Changing a minibinder's contacts with a Bacillales restriction endonuclease

An arginine stands out from a helix of the target, a restriction endonuclease from Bacillales, offering a binder both a positive charge to pair with and a long stem to lie against. The same helix carries an aspartate, a serine and a glycine, and nearby are a lysine on a strand and a tyrosine in a loop. The starting design, a 94-residue minibinder, meets this site mainly with its third and fourth helices. All structures and changes in binding described here come from computation, not from measurement.

Target sequence: MESKEVLANLTSADNLATMHWEDFEHLVRELFERMFNEDGAEVKVTQASRDGGVDAIAFDPDPIKGGKFIIQAKRYNMTVPVSAVRDLYGTMLHEGATKGILVTTSSFGKDSVTFIKDKPITLIDGQNLLYLFNKFGYSNLNITLNR

Starting binder: MSLYEVEDLDELEDYVEELDPDDREEILEATKFAAEHIKDPEGRELLEDFVVDVEQHIRFLKENPEMSPEEVHDADLAEKRFLLAVIRHYKRSQ

This is the structural model for those sequences.
Amino acid sequence: MESKEVLANLTSADNLATMHWEDFEHLVRELFERMFNEDGAEVKVTQASRDGGVDAIAFDPDPIKGGKFIIQAKRYNMTVPVSAVRDLYGTMLHEGATKGILVTTSSFGKDSVTFIKDKPITLIDGQNLLYLFNKFGYSNLNITLNR
Amino acid sequence: MSLYEVEDLDELEDYVEELDPDDREEILEATKFAAEHIKDPEGRELLEDFVVDVEQHIRFLKENPEMSPEEVHDADLAEKRFLLAVIRHYKRSQ
Repeated sequence: MESKEVLANLTSADNLATMHWEDFEHLVRELFERMFNEDGAEVKVTQASRDGGVDAIAFDPDPIKGGKFIIQAKRYNMTVPVSAVRDLYGTMLHEGATKGILVTTSSFGKDSVTFIKDKPITLIDGQNLLYLFNKFGYSNLNITLNR
Repeated sequence: MSLYEVEDLDELEDYVEELDPDDREEILEATKFAAEHIKDPEGRELLEDFVVDVEQHIRFLKENPEMSPEEVHDADLAEKRFLLAVIRHYKRSQ
């Protein structure tokens, strides 16, 4: 349960883009637990696979728009390659998920936006990630990309 | 096992699973092979699109030499994982 301590230990000086990748994954999982718990969903942390893949599975009980959600977090300094978004979609197919969410510290290119056009995938870039943290009371966090 | 020796989708899955993620040309050729052998129209379309995407992946890495080794490995692994997921999903209908 080391993952539940990351959010509690955040400070306004922490740079999310230089965080250890495991801590970033735990942080995103904790944020989404907060978000889904307000909606009555249950979020389960999936152990890192030997391929380093899935960060959280959420079950939203809404009878119409709910279901099984795959959540992945990718700490990147450069634009996220579309391969990461495609990997999420493949995982959704394999797991029978209704929605996928990919979160990053950086940004997504046009190829990623095009890829998700007709797919139930949400892309959360670094600016939107900071907004979500602020919404849940974690203001003044920093993302400074190392180029 | 070489791709020429693959006779069915179970063998294709085994072949792809044993590839290193940075065997990018081999991933590309396996994707083309899968696109020719998956009968489900939706799966075939995904794989035909993925051929183009693997070519773009290779180009993207060349155009972004500043990516860290970890980021490059993650991107390569993502391509391999997607191919495996599609093979696994659609072979069930064959």

Each step applies one or more substitutions to the best design so far, and substitutions always refer to the binder.

Step 1. D74Y/F82Q changes two residues on helix 4. Binder D74 forms a salt bridge with target K74 and a hydrogen bond to target Y76, while binder F82 lies against target R86 and G90. The variant is predicted to bind far more weakly, and no reliable bound arrangement emerges. Losing a charge pair, losing an aromatic surface or both could be responsible.

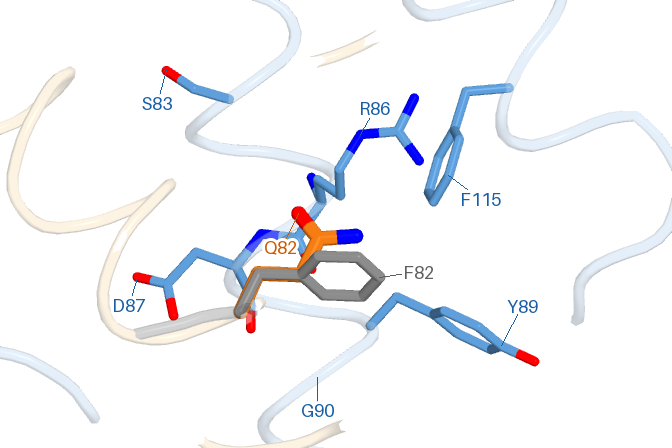
F82Q laid onto the earlier design's pose near target R86 and G90, with the old side chain gray, the new one orange and target residues blue. In every panel, a dashed line is a polar contact in that particular model; a bond that most other predictions lack is treated as absent in the text.

Step 2. D53E/F82I alters two binder residues that touch target R86: D53 on helix 3, which forms a salt bridge with it, and F82, which also covers target G90. This pair comes out far behind in the prediction and cannot be placed on the target with confidence. Glutamate keeps the charge and isoleucine stays hydrophobic, so length or shape probably matters at one or both positions.

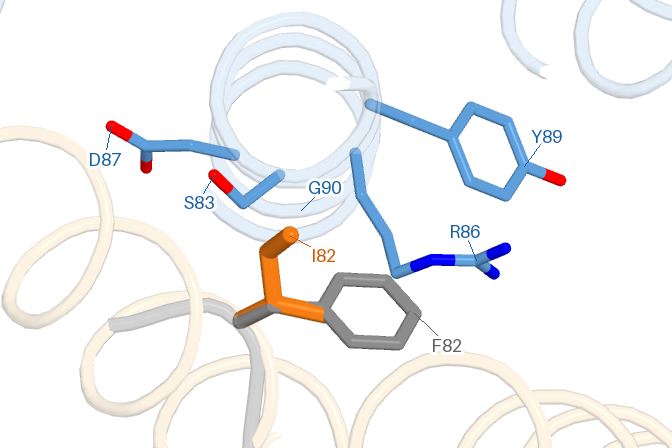
F82I laid onto the earlier design's pose, beside target R86, Y89 and G90.

Step 3. L46W replaces a helix 3 leucine that rests against target Y89. Predicted binding is much weaker. The model offers no trustworthy complex to inspect, but a single substitution is responsible here. A likely explanation is that the large, rigid indole does not fit where leucine does.

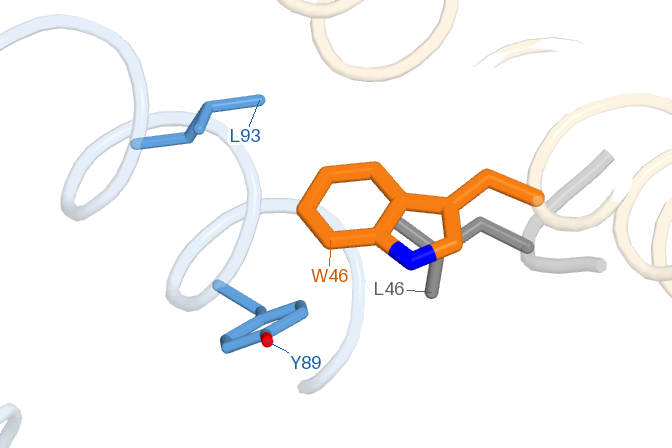
L46W with target Y89 and L93.

Step 4. L46F/R81M combines a different ring opposite target Y89 with a change on helix 4. Binder R81 touches target G53, forms a salt bridge with target D87 and hydrogen-bonds to target T91. The prediction puts the variant far behind, with no dependable placement. Methionine is long like arginine but cannot reproduce its polar interactions, a plausible cost, although the phenylalanine may contribute too.

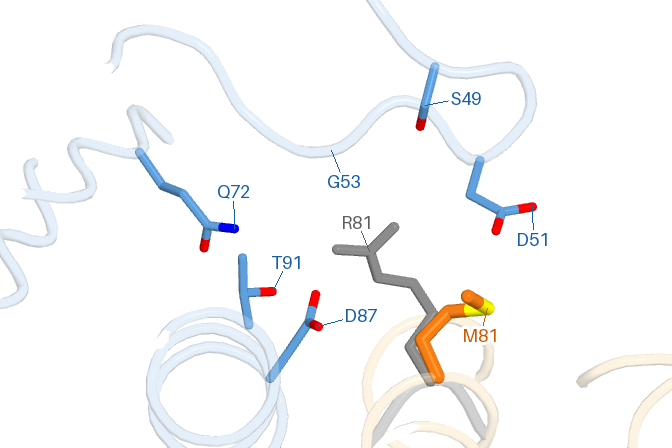
R81M laid onto the earlier design's pose, among target D51, G53, D87 and T91.

Step 5. F82Y adds a hydroxyl to the binder ring that lies over target R86 and G90. Predicted binding is about the same, so the starting design is retained. The tyrosine keeps both contacts, and binder R81 gains a hydrogen bond to the backbone of target R50. Glycine leaves an open patch on a helix, and either flat ring seems able to cover it.

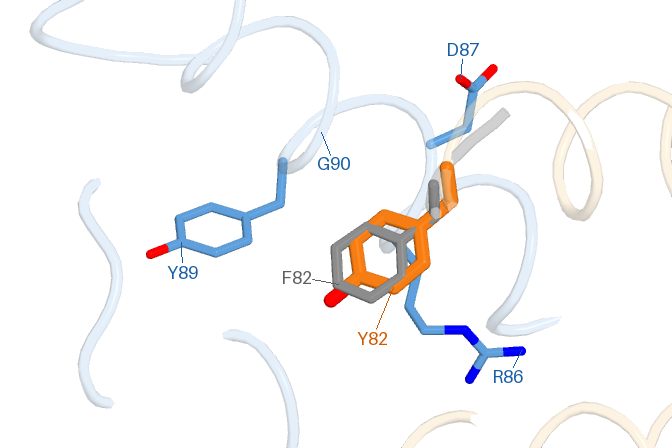
F82Y with target R86, D87, Y89 and G90.

Step 6. In L46F/L77Q, one of the replaced leucines contacts target Y89, and the other only grazes target D51. The design is predicted to bind more weakly. Binder F46 still meets target Y89 and binder Q77 remains marginal, so the contacts do not explain the loss. Together with step 3, the result suggests that rings suit position 46 poorly, though L77Q cannot be excluded as a cause.

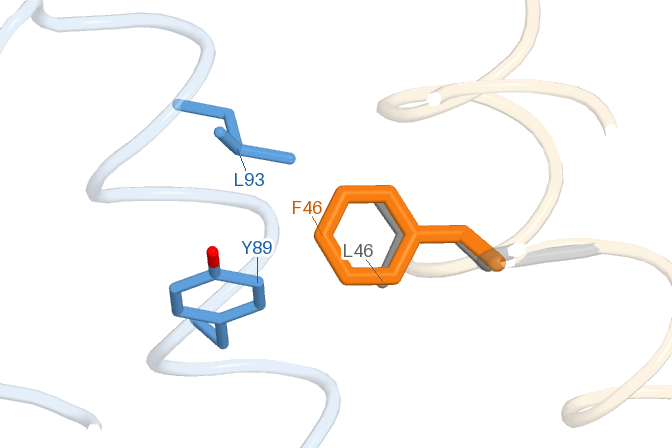
L46F with target Y89 and L93.

Step 7. H57A trims a helix 3 histidine that just brushes target S83. The prediction is essentially unchanged, and the substitution is not kept. Alanine makes no lasting contact with the target, which suggests that the histidine's light touch contributes little.

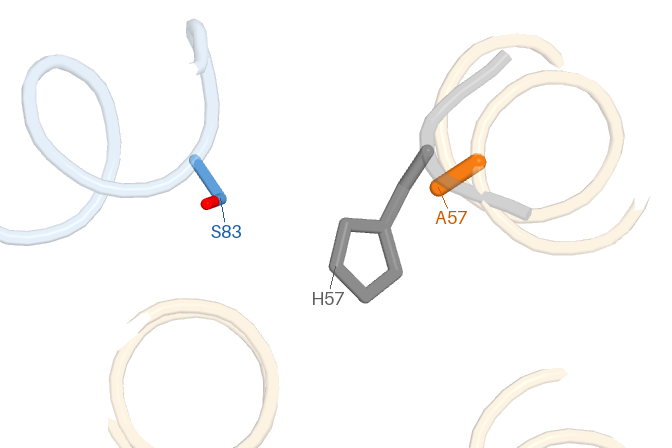
H57A with target S83.

Step 8. L46W/E79M/R81E changes the leucine beside target Y89, a glutamate against target S83 and the arginine paired with target D87. Binding is predicted to be far weaker, and the binder finds no convincing position. R81E would put a negative charge near target D87, where repulsion is likely. However, L46W alone already causes a large loss, so neither of the other substitutions can be judged from this step.

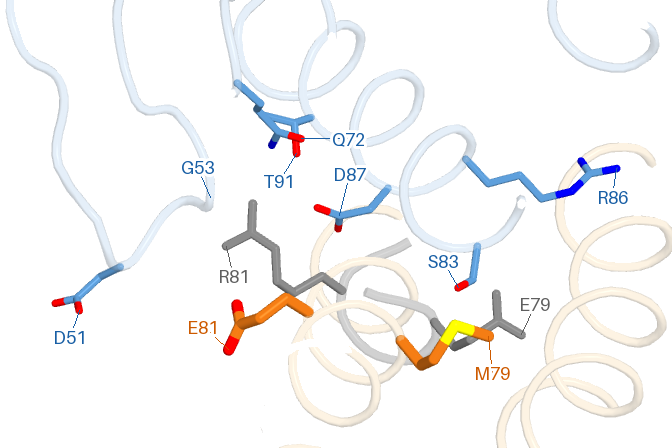
R81E and E79M with target S83, R86, D87 and T91.

Step 9. E66Q/D74P/A78P involves a loop glutamate touching target M78, the aspartate that engages target K74 and Y76, and an alanine against target S83 and D87. The variant falls far behind in the prediction, without a credible bound structure. Proline lacks the backbone hydrogen that helical bonding needs, so two of them probably distort helix 4. The charge that pairs with target K74 is also gone.

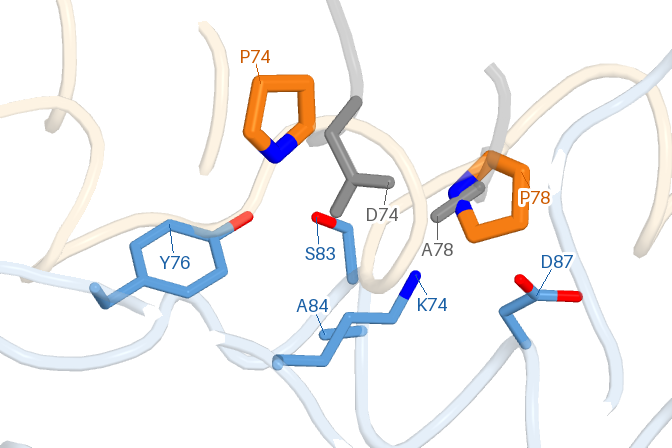
D74P and A78P laid onto the earlier design's pose, near target K74, Y76, S83 and D87.

Step 10. E45R reverses the charge of a helix 3 residue that has no stable contact with the target. This variant is predicted to bind more tightly and becomes the best design so far. The arginine makes no stable contact either, and binder F60 loses touch with target P81, so the contacts do not account for the gain. An effect on the acidic binder's charge balance or on its helix is possible.

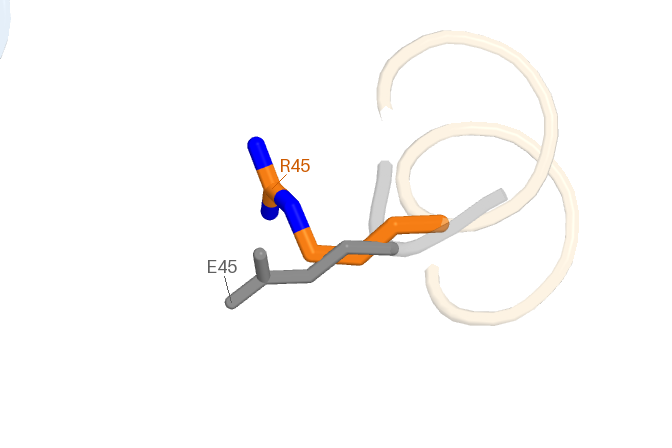
E45R, with no target residue close enough to be drawn.

Step 11. A78S/F82Y/H89Y is applied to the design carrying R45. Binder A78 sits against target S83 and D87, binder F82 covers target R86 and G90, and binder H89 touches target L93 and hydrogen-bonds to its backbone. The combination comes out ahead in the prediction, and all three substitutions are carried forward. Binder S78 keeps alanine's contacts and adds a hydrogen bond to target D87, while binder Y82 keeps those of phenylalanine. Binder Y89 meets target L93 without the backbone bond, and binder R88 loses contact with target H94. Since F82Y alone makes little difference, the serine's new bond is an attractive explanation, but this step does not isolate it.

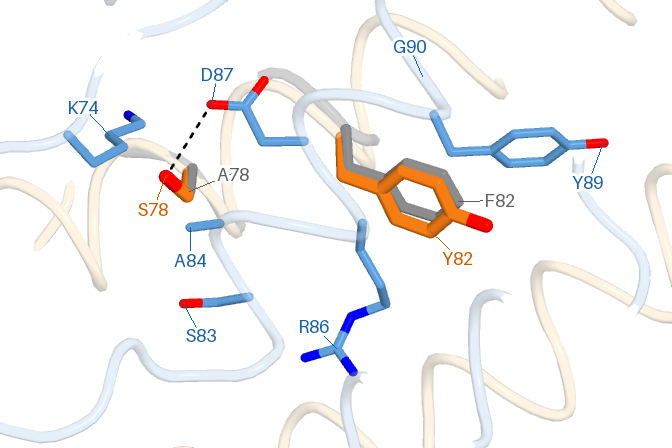
A78S and F82Y with target S83, R86, D87 and G90.

Step 12. A85V/Y89W enlarges two helix 4 residues, the alanine facing target G90 and the tyrosine against target L93. The result is predicted to bind much more weakly than the best design so far. Valine still touches target G90, but tryptophan has no consistent partner on the target. Binder R81 loses its hydrogen bond to target T91 and comes near the like charge of target K74. Extra bulk at either position may keep the helix from seating closely.

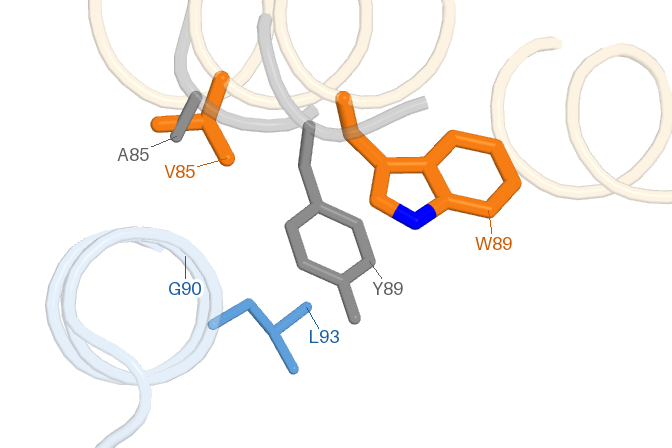
A85V and Y89W with target G90 and L93.

Step 13. D40N/E79M removes two negative charges. Binder D40 lies in a loop with no persistent target contact, while binder E79 touches target S83 and, in the current design, forms a salt bridge with target R86. Tighter binding is predicted, and both substitutions join the best design so far. Methionine gives up the salt bridge but stays against target S83, and binder Y82 gains a hydrogen bond to target R86. Binder D53 now leans on target V82 instead of R86, although it keeps its salt bridge to that arginine, and binder L77 loses contact with target D51. The gain may reflect a better arrangement around the arginine or the reduced negative charge, and neither substitution can be credited alone.

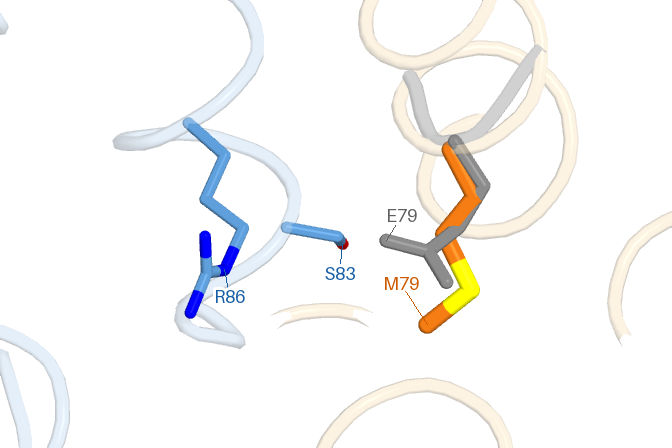
E79M with target S83 and R86.

Step 14. S78A/Y89A removes the binder hydroxyl that bonds to target D87 and the ring that rests on target L93. In the prediction, this design trails by a wide margin. Both alanines still reach the same target residues, but the hydrogen bond from position 78 is gone. Binder L46, F50 and D53 lose their packing against target Y89, R86 and V82, respectively. New hydrogen bonds from binder Q56 to target R86 and D111, and renewed packing of binder D53 against target R86, apparently do not compensate. The serine, the tyrosine or both may help position the wider interface.

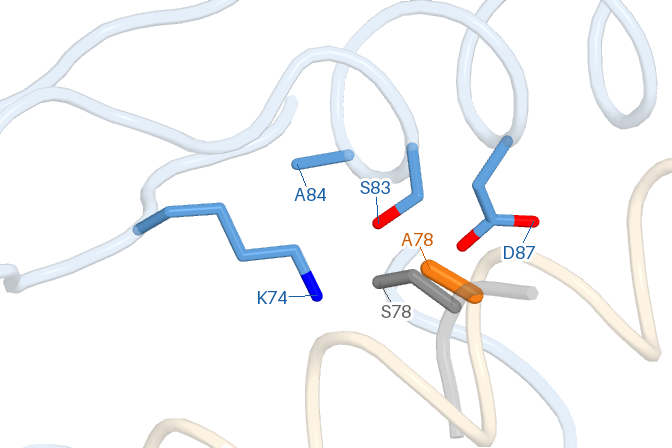
S78A with target S83, A84 and D87.

Step 15. S78R puts a long, positive side chain in place of the serine that touches target S83 and bonds to target D87. It is predicted to bind far more weakly. The arginine hydrogen-bonds to target Y76 and S83 and lies against target S83, A84 and D87. Yet the binder shifts: its E71 loses its hold on target Y76 and the N77 backbone, and its D53 trades packing with target V82 for R86. The space probably suits a small residue, so that arginine makes its contacts at the expense of others.

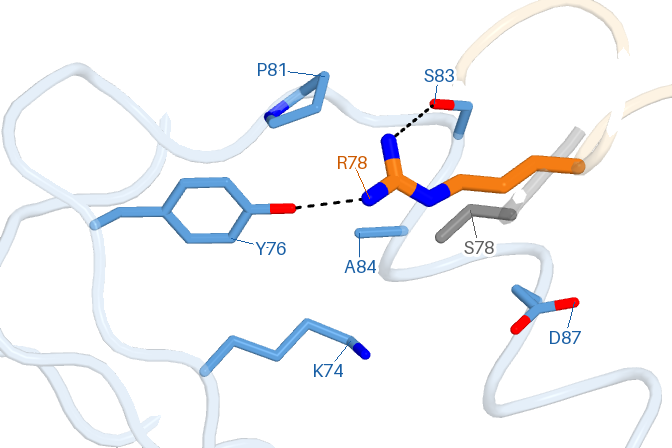
S78R with target Y76, S83, A84 and D87.

Step 16. L46Y exchanges the binder leucine beside target Y89 for a tyrosine. The variant comes out far behind in the prediction. The new ring still touches target Y89, but binder D53 leaves target V82 and binder Y82 loses its hydrogen bond to target R86. As with the other rings tried here, aromatic bulk seems a poor fit, perhaps because it disturbs the neighboring contacts.

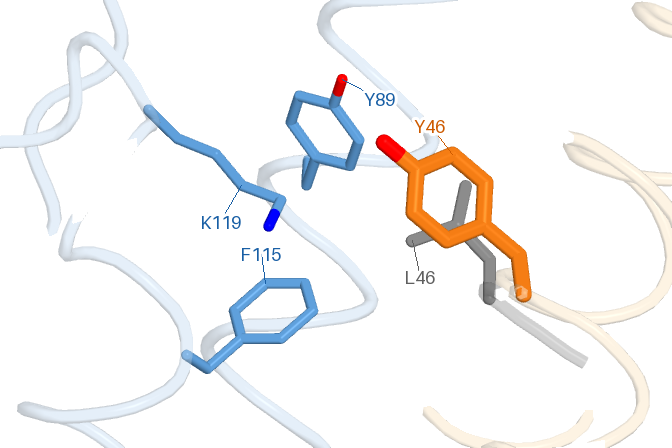
L46Y with target Y89, F115 and K119.

The best design overall is the one from step 13, which carries D40N/E45R/A78S/E79M/F82Y/H89Y. It is predicted to bind far more tightly than the starting design, and its interface is modelled with confidence.

Final binder: MSLYEVEDLDELEDYVEELDPDDREEILEATKFAAEHIKNPEGRRLLEDFVVDVEQHIRFLKENPEMSPEEVHDADLSMKRYLLAVIRYYKRSQ

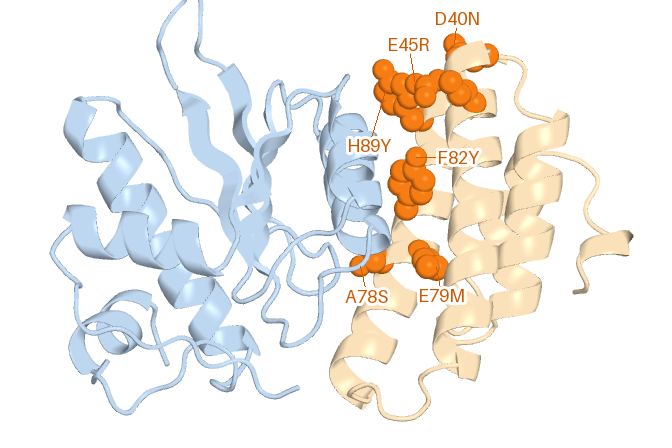
The whole final complex, with the target pale blue, the binder pale orange and the side chains that differ from the start as orange spheres.

Against this target, the predictions favor a binder whose helix 4 supplies well-matched polar partners. Binder D74 pairs with target K74 and bonds to target Y76, while binder E71 holds the backbone of target N77 and M78. Binder R81 pairs with target D87 and bonds to target T91 and the backbone of target D51 and G52. Every variant replacing binder D74 or R81 fares badly, though always with other substitutions present. Small residues appear to suit the closest approaches, with serine at binder position 78 beside target D87 and alanine at 85 opposite target G90.

Around target R86, the favored binder has F50 for packing, D53 for a salt bridge and phenylalanine or tyrosine at 82. It also places leucine at 46 against target Y89, methionine at 79 against target S83 and tyrosine at 89 against target L93, although the last two are supported only in combinations. Less negative charge outside the interface may help as well. The predictions argue against aromatic rings at binder position 46 and arginine at 78 and, less directly, against prolines in helix 4, loss of the ring at 82 and enlarging 85 and 89 together.